The surface this nanobody covered was a patch of beta strands and neighboring loops, where aromatic and aliphatic side chains lay among a few charged ones. It belonged to a beta/gamma crystallin 'Greek key' domain-containing protein from Bacillales.

Target sequence: MIYNHLGYDLDVRASVNTFYEHINGDGHKYTLLSGESQEYVGDWWNDRISSVRVGPKTLVILFEHRGFKGRIKYLENLGDTPQLFNIHQGWSNDKISSIVTYRLC

Starting nanobody: DVQLVESGGGLVQAGGSLRLSCAASGFTFIVLLDYWGRQAPGKGREWVSGIDLKGSYTIYAKSVKGRFTISRDNAKNTLYLQMNNLKPEDTALYYCARIYRRGGLEAYWGQGTQVTVSS

The predicted pose of the binder on its target:
């Protein structure tokens, strides 16, 4: 584990992204650091995510099915503070099964 | 105006290797990230690997980790996917995609290049 992921993970500016059960950042929650991914959000979280607080300088990519498959929704925050996105409308309403996050420069 | 053109696909036996290329042109916008996706016949799209603009951070789907390597050459405006130890399950249309900022967030993807892995 030398540098691709560990080098980025050692960046002290890594951002925290929070995933919520309900809209407006409400309900149960868990976090991913920017640069982390989930091929499956887990049985409890599958199809339950309704809002996401995206950390600074981060792109979150939400996938309809596990394994990074199906329809895609992009949540982008180029700012310096966390930004909340409600994802309760359209195809992504309680349909999220896998997630990728990227640090934006 | 914007264009992504994939190349390097073909027919290969299981265990073999291919290197895909994606030539980008016409993007005068802030580029956020590039990625490779694939779509097998009758299946949905699958994200395969992504890379940031500097090429310093890469991430891979579990099914390809350790076998595929994404890279970029910014001087040539080209994205690569080195595919080793290919399996029949890797058979798909492989396309590159670019996420960029043009007022809002936009995504563009190419037409793809076919990879067929025979047993």

Every structure here was modeled, and every binding outcome was predicted from those models rather than measured. Each mutant was made from the running best, initially the starting nanobody. Numbering is sequential along each chain and follows no antibody scheme.

## Mutant 1: A107L

Against the running best, the A107L variant tied on predicted affinity. The swap enlarged a small hydrophobic side chain in CDR3, but neither version could be placed reliably on the target, so there were no contacts to explain the tie. The binder kept Ala107.

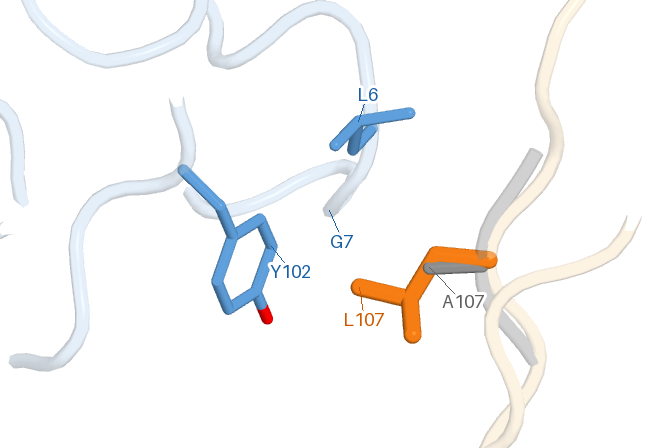
A107L near target Leu6, Gly7 and Tyr102, with the old binder laid onto the new pose, the old side chain gray, the new one orange and target residues blue. In every panel, a dashed line is a polar contact in that particular model; only those that persist from model to model count as bonds in the text.

## Mutant 2: L33V

For the modeled complex, L33V was an affinity-enhancing change. The binder now settled into a defined pose, with Val33 in CDR1 resting against target Leu59 and Tyr102. Valine is hydrophobic like leucine but shorter, and may have fitted this patch with less crowding. This mutant became the running best.

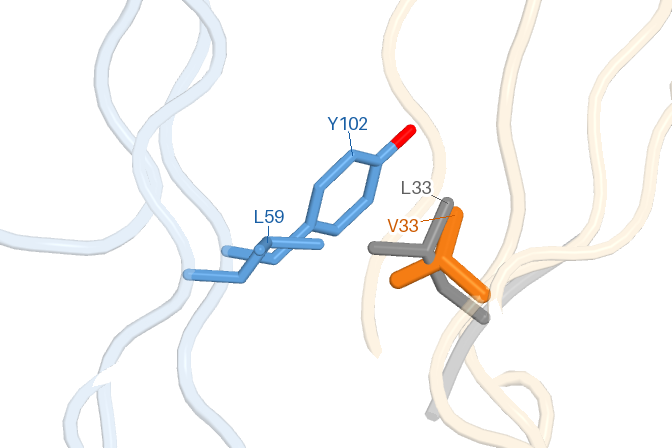
L33V beside target Leu59 and Tyr102.

## Mutant 3: R101W

Placed in the running best, R101W shifted predicted binding unfavorably. Arg101, in CDR3, had formed a salt bridge with target Glu76 and leaned on target Leu78. With tryptophan, the binder's placement became uncertain. In this design, a rigid, neutral ring was apparently a poor substitute for a flexible, charged chain.

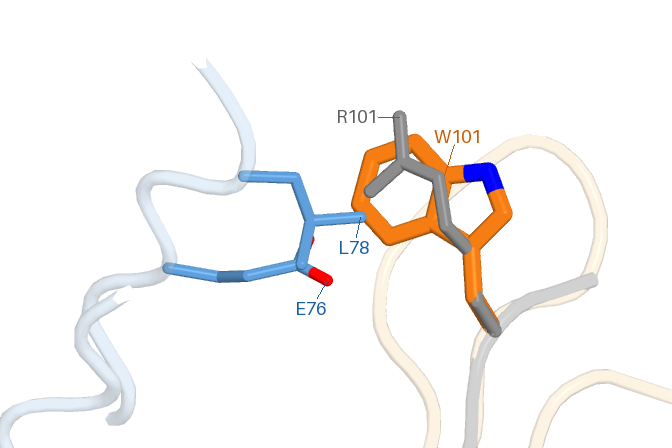
R101W laid onto the earlier design's pose, with target Glu76 and Leu78.

## Mutant 4: G50P

With G50P present, the binder's hold on the target was predicted to loosen sharply. The backbone of Gly50, in CDR2, had hydrogen-bonded to target Tyr102, whereas the mutant had no dependable binding geometry. Proline lacks an amide hydrogen and restricts backbone angles, either of which could have disturbed this stretch of the binder.

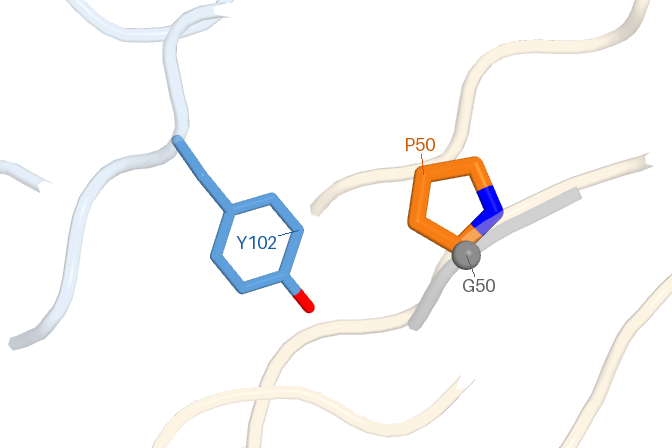
G50P next to target Tyr102.

## Mutant 5: I59W

Relative to the running best, I59W made the computed interaction much weaker. Ile59, in CDR2, had sat against target Tyr102, and the tryptophan version could not be positioned with any certainty. Both side chains are hydrophobic, so the size or shape of the indole ring was the likelier problem.

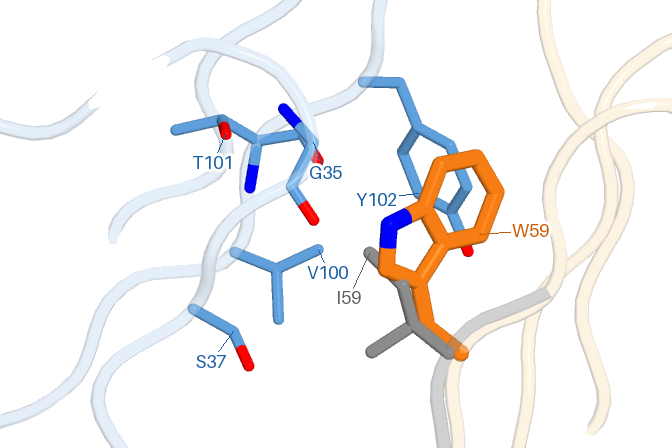
I59W laid onto the earlier design's pose, near target Gly35, Val100 and Tyr102.

## Mutant 6: R101Y

The R101Y variant was expected to bind far less tightly than the running best. It gave up the arginine that paired with target Glu76 and touched Leu78, and no convincing complex emerged. Tyrosine can form hydrogen bonds, but lacks the positive charge on which this version of the binder seemed to rely.

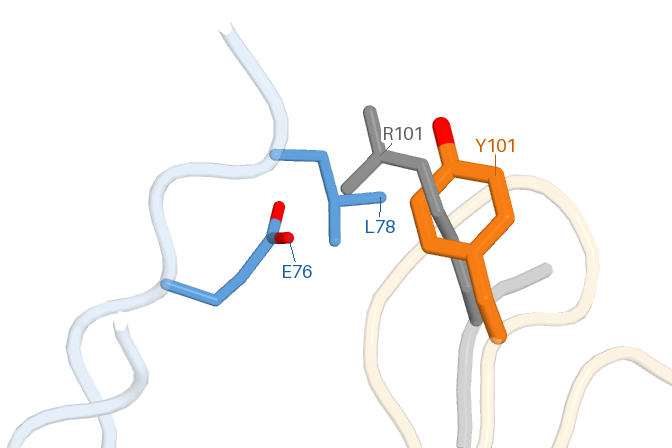
R101Y with target Glu76 and Leu78.

## Mutant 7: S56T

Against the running best, S56T won on predicted affinity. Neither serine nor threonine at this CDR2 position made lasting contact with the target. Elsewhere, binder Arg45 lost a backbone-to-backbone hydrogen bond with target Gly70, and binder Trp47 stopped pressing against target Tyr102. These contacts did not explain the gain. S56T was carried forward alongside L33V.

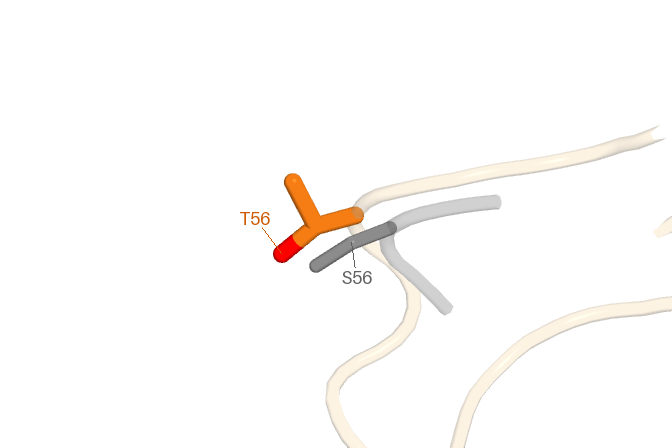
S56T, with no target residue close enough to be drawn.

## Mutant 8: R101Y with Thr56

In the complex modeled with Thr56, R101Y was a strongly affinity-reducing change. Binder Arg101 had lain along target Glu76 and Leu78, forming a salt bridge to the glutamate. Tyrosine again left the pose unresolved, suggesting that the rest of this interface could not make up for the lost charge pair.

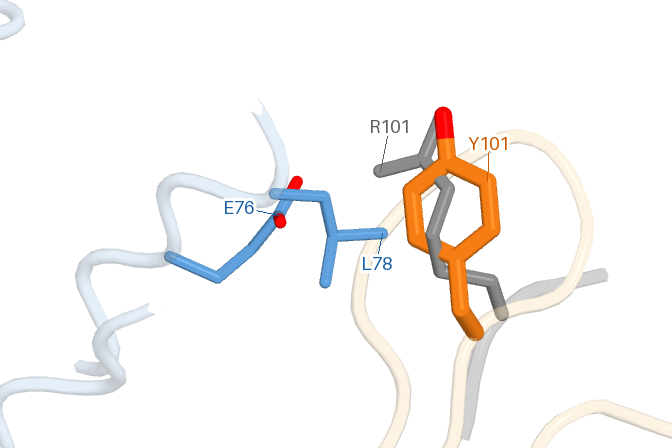
The R101Y swap near target Glu76 and Leu78.

## Mutant 9: I59A

I59A, introduced into the running best, shifted predicted binding far in the unfavorable direction. Binder Ile59 had contacted target Gly35 and Tyr102, while the alanine mutant found no clear seat on the target. A lone methyl group was probably too small for a space where tryptophan had seemed too large.

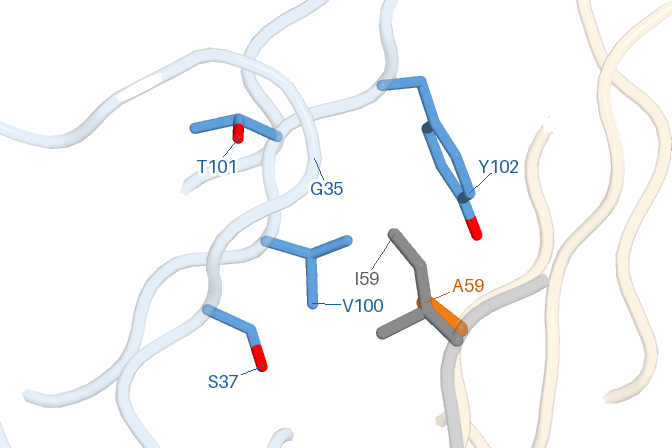
I59A near target Gly35, Val100 and Tyr102.

## Mutant 10: D52N

With D52N in place, the binder's modeled hold tightened greatly. Asp52, in CDR2, had only grazed target Arg103. Asn52 nestled against target Leu104 and hydrogen-bonded to its backbone. Asparagine has nearly the same shape as aspartate, but is neutral and can donate a hydrogen bond, which plausibly suited this loop better.

Binder Leu32 also gained contact with target Leu78 as binder Arg101 lost it, and binder Tyr57 reached target Cys105. The running best now carried L33V/D52N/S56T.

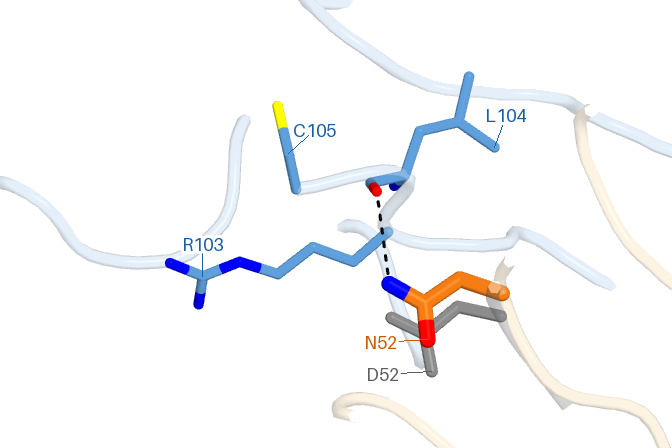
D52N beside target Arg103, Leu104 and Cys105.

## Mutant 11: Y57F

Compared with the running best, Y57F made the predicted interaction weaker. Tyr57, in CDR2, had hydrogen-bonded to target Arg103 and lain against both Arg103 and Cys105. Phenylalanine touched target Gly35, Tyr102 and Arg103, but had no hydroxyl for that bond. Binder Asn52 also moved its hydrogen bond from the backbone of target Leu104 to that of Arg103, so the hydroxyl may have helped align the loop.

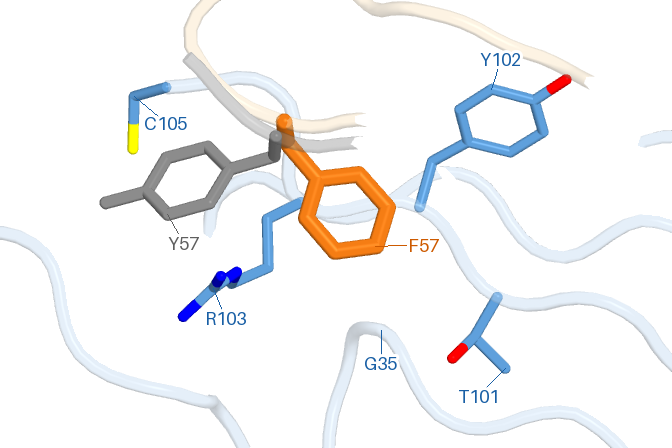
Y57F among target Gly35, Tyr102, Arg103 and Cys105.

## Mutant 12: Y57V

The Y57V variant was expected to bind much less tightly than the running best. Valine met target Tyr102, but seemed too short to reach Arg103 and Cys105 as tyrosine had. Binder Asn52 again switched backbone partners, and binder Leu32 left target Leu78. Target Tyr102 gained a hydrogen bond from binder Gly50 but lost one from binder Trp47.

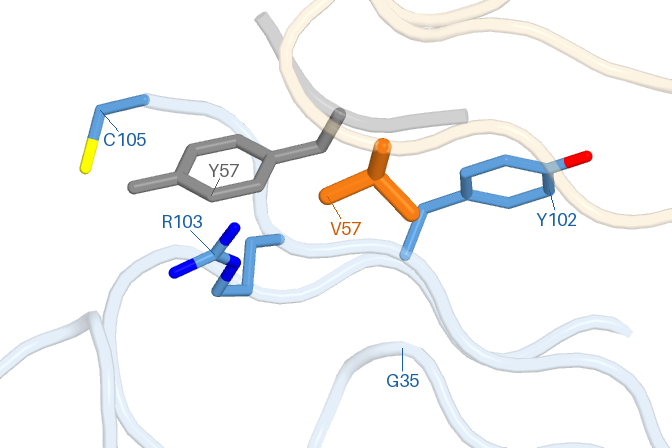
Y57V with target Tyr102, Arg103 and Cys105.

## Mutant 13: Y57W

Against the running best, Y57W lost heavily on computed affinity. Tryptophan stayed against target Arg103, without tyrosine's hydrogen bond or its contact with target Cys105. Binder Leu32 and Asn52 both came away from target Leu104, with Asn52 bonding to the target's Arg103 backbone instead. The larger ring may have pushed this part of the interface out of alignment.

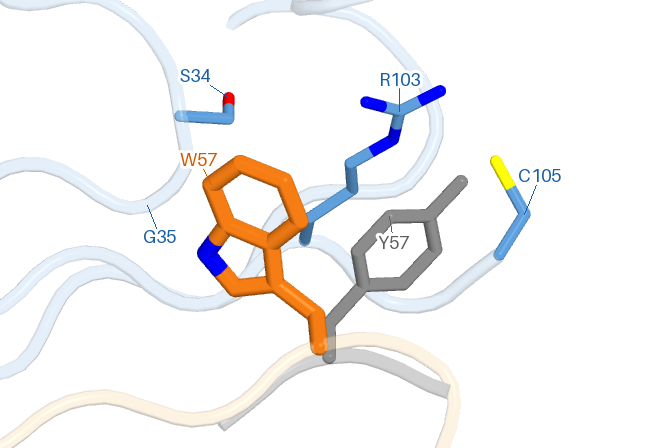
Y57W near target Gly35, Arg103 and Cys105.

## Mutant 14: I59Q

For the modeled complex, I59Q was an affinity-reducing swap. In the running best, Ile59 fitted against target Gly35, Glu36, Val100 and Tyr102. Glutamine kept only Gly35 from that set and added a hydrogen bond to the backbone of target Thr101, while binder Lys62 no longer rested on target Glu39. The new bond apparently did not repay the lost packing.

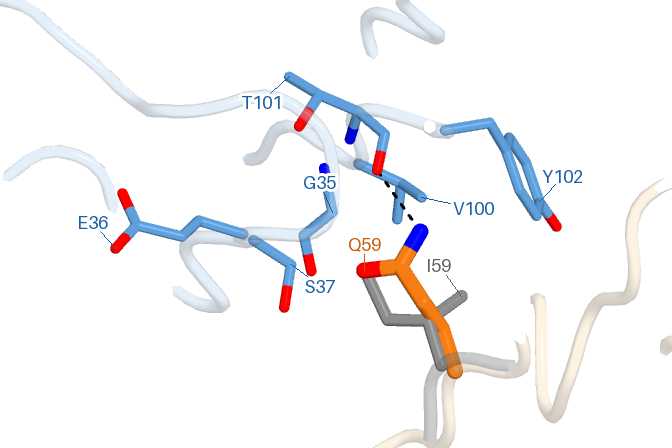
I59Q among target Gly35, Glu36, Val100, Thr101 and Tyr102.

## Mutant 15: I59A with Asn52

Placed in the running best that carried Asn52, I59A caused a large unfavorable shift in predicted binding. Of isoleucine's broad contact, only a faint touch on target Tyr102 remained. Binder Asn52 lost its grip on target Leu104, and binder Arg101 its packing against target Glu76, suggesting that Ile59 had helped seat the wider interface.

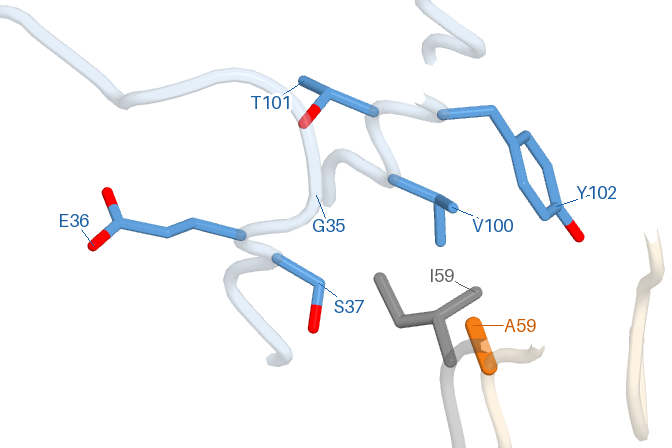
I59A beside target Gly35, Glu36, Val100 and Tyr102.

## Mutant 16: Y35R

Once Y35R was present, the binder's predicted hold loosened greatly. Tyr35, in CDR1, had only brushed target Ile72, Tyr74 and Tyr102, yet the arginine mutant gave no trustworthy pose. Burying a charge beside these largely nonpolar side chains may have been costly, or the tyrosine may have supported the binder's own structure.

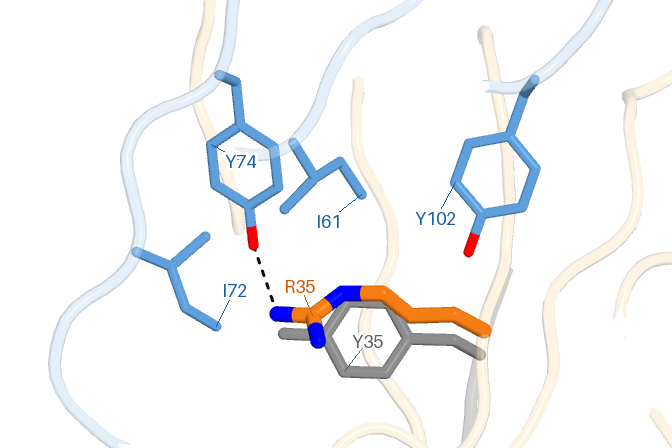
Y35R facing target Ile72, Tyr74 and Tyr102.

## Mutant 17: Y57A

Relative to the running best, Y57A made the modeled interaction far weaker. Alanine merely skimmed target Tyr102 and Arg103, and binder Lys54 took up contact with target Cys105. The binder's Leu32, Trp47, Gly50 and Asn52 changed contacts as they had with valine. Small side chains seemed unable to replace tyrosine's combination of reach and hydrogen bonding.

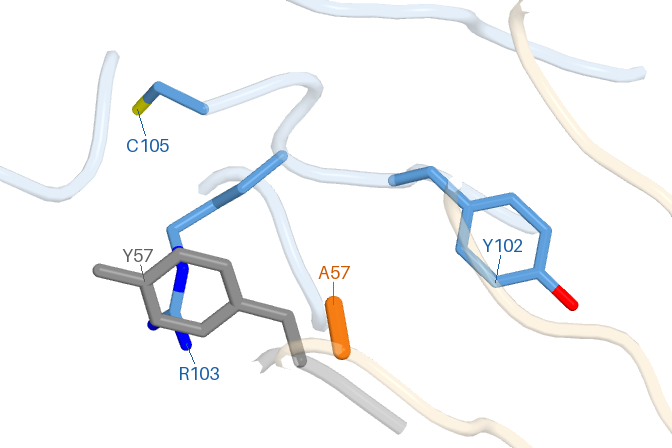
Y57A with target Tyr102, Arg103 and Cys105.

## Mutant 18: R101Y with Asn52

The R101Y variant was expected to bind about as well as the running best. Tyrosine traded arginine's salt bridge and packing at target Glu76 for contact with target Leu78. Binder Leu32 slipped off target Glu76 and Leu104, and binder Lys62 lost its packing on target Glu39.

This swap had twice been very costly, so Asn52 may have anchored the binder well enough to make the salt bridge dispensable. With no gain from the swap, Arg101 stayed.

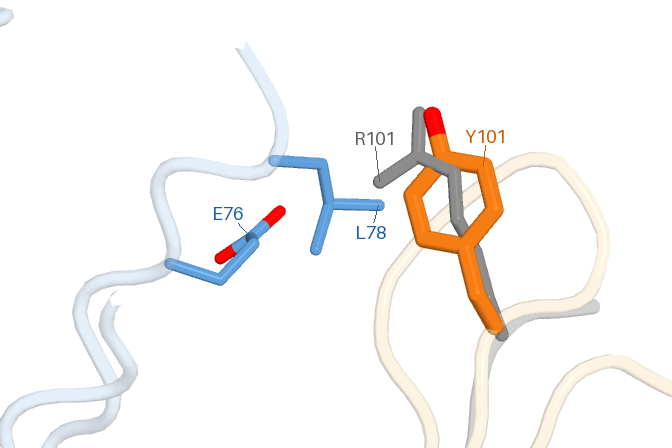
R101Y alongside target Glu76 and Leu78.

## Mutant 19: I59S

Against the running best, I59S lost by a wide margin on predicted affinity. Serine hydrogen-bonded to target Tyr102 but gave up isoleucine's packing, and binder Asn52 detached from target Leu104. As with glutamine, a polar bond appeared to be poor compensation for a well-fitted hydrophobic side chain.

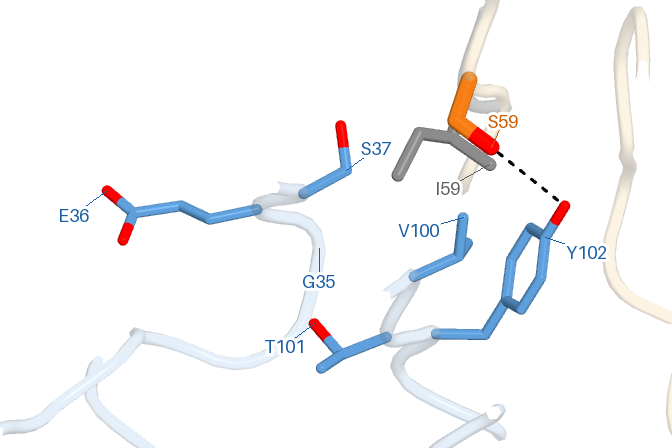
I59S near target Gly35, Glu36, Val100 and Tyr102.

## The overall best

The best design carried L33V/D52N/S56T. It was predicted to bind far better than the start, with a confidently modeled interface.

Final sequence: DVQLVESGGGLVQAGGSLRLSCAASGFTFIVLVDYWGRQAPGKGREWVSGINLKGTYTIYAKSVKGRFTISRDNAKNTLYLQMNNLKPEDTALYYCARIYRRGGLEAYWGQGTQVTVSS

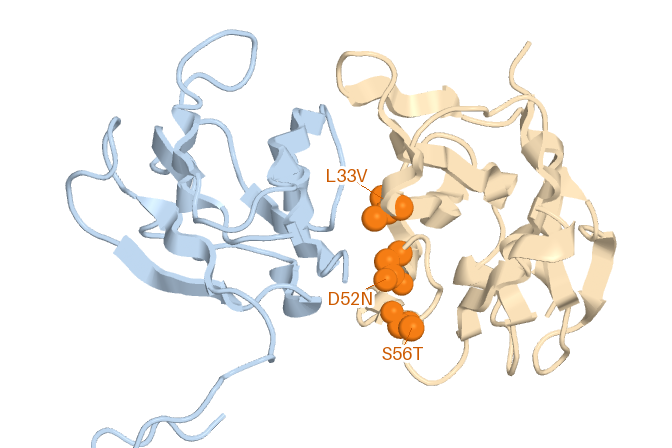
The whole final complex, with the target pale blue, the binder pale orange and the side chains changed by L33V/D52N/S56T as orange spheres.

## What this target wanted from a binder

The predictions favored a binder whose CDR2 fitted closely along the target's last strand and tail. That meant a neutral hydrogen-bond donor, Asn52, for the backbone of target Leu104; a ring with a hydroxyl, Tyr57, for target Arg103 and Cys105; and a medium-sized hydrophobic side chain, Ile59, against target Gly35, Glu36, Val100 and Tyr102. They also favored compact Val33 against target Leu59 and Tyr102, and binder Thr56 for reasons the contacts left open.

Other contacts rounded out the modeled interface, though most were never varied. In the framework, Trp47 lay against target Phe63, Phe68 and Val100, with binder Glu46, Ala61 and Lys62 meeting target loops. In CDR3, Ile99, Leu105 and Ala107 gathered around target Tyr74, while Leu32 in CDR1 reached target Glu76, Leu78 and Leu104. Binder Arg101 was the safest partner for target Glu76, matched by tyrosine only once Asn52 was present.

On the binder, the predictions argued against proline at 50, arginine at 35, removing the hydroxyl or resizing the side chain at 57, and small, polar or very bulky residues at 59.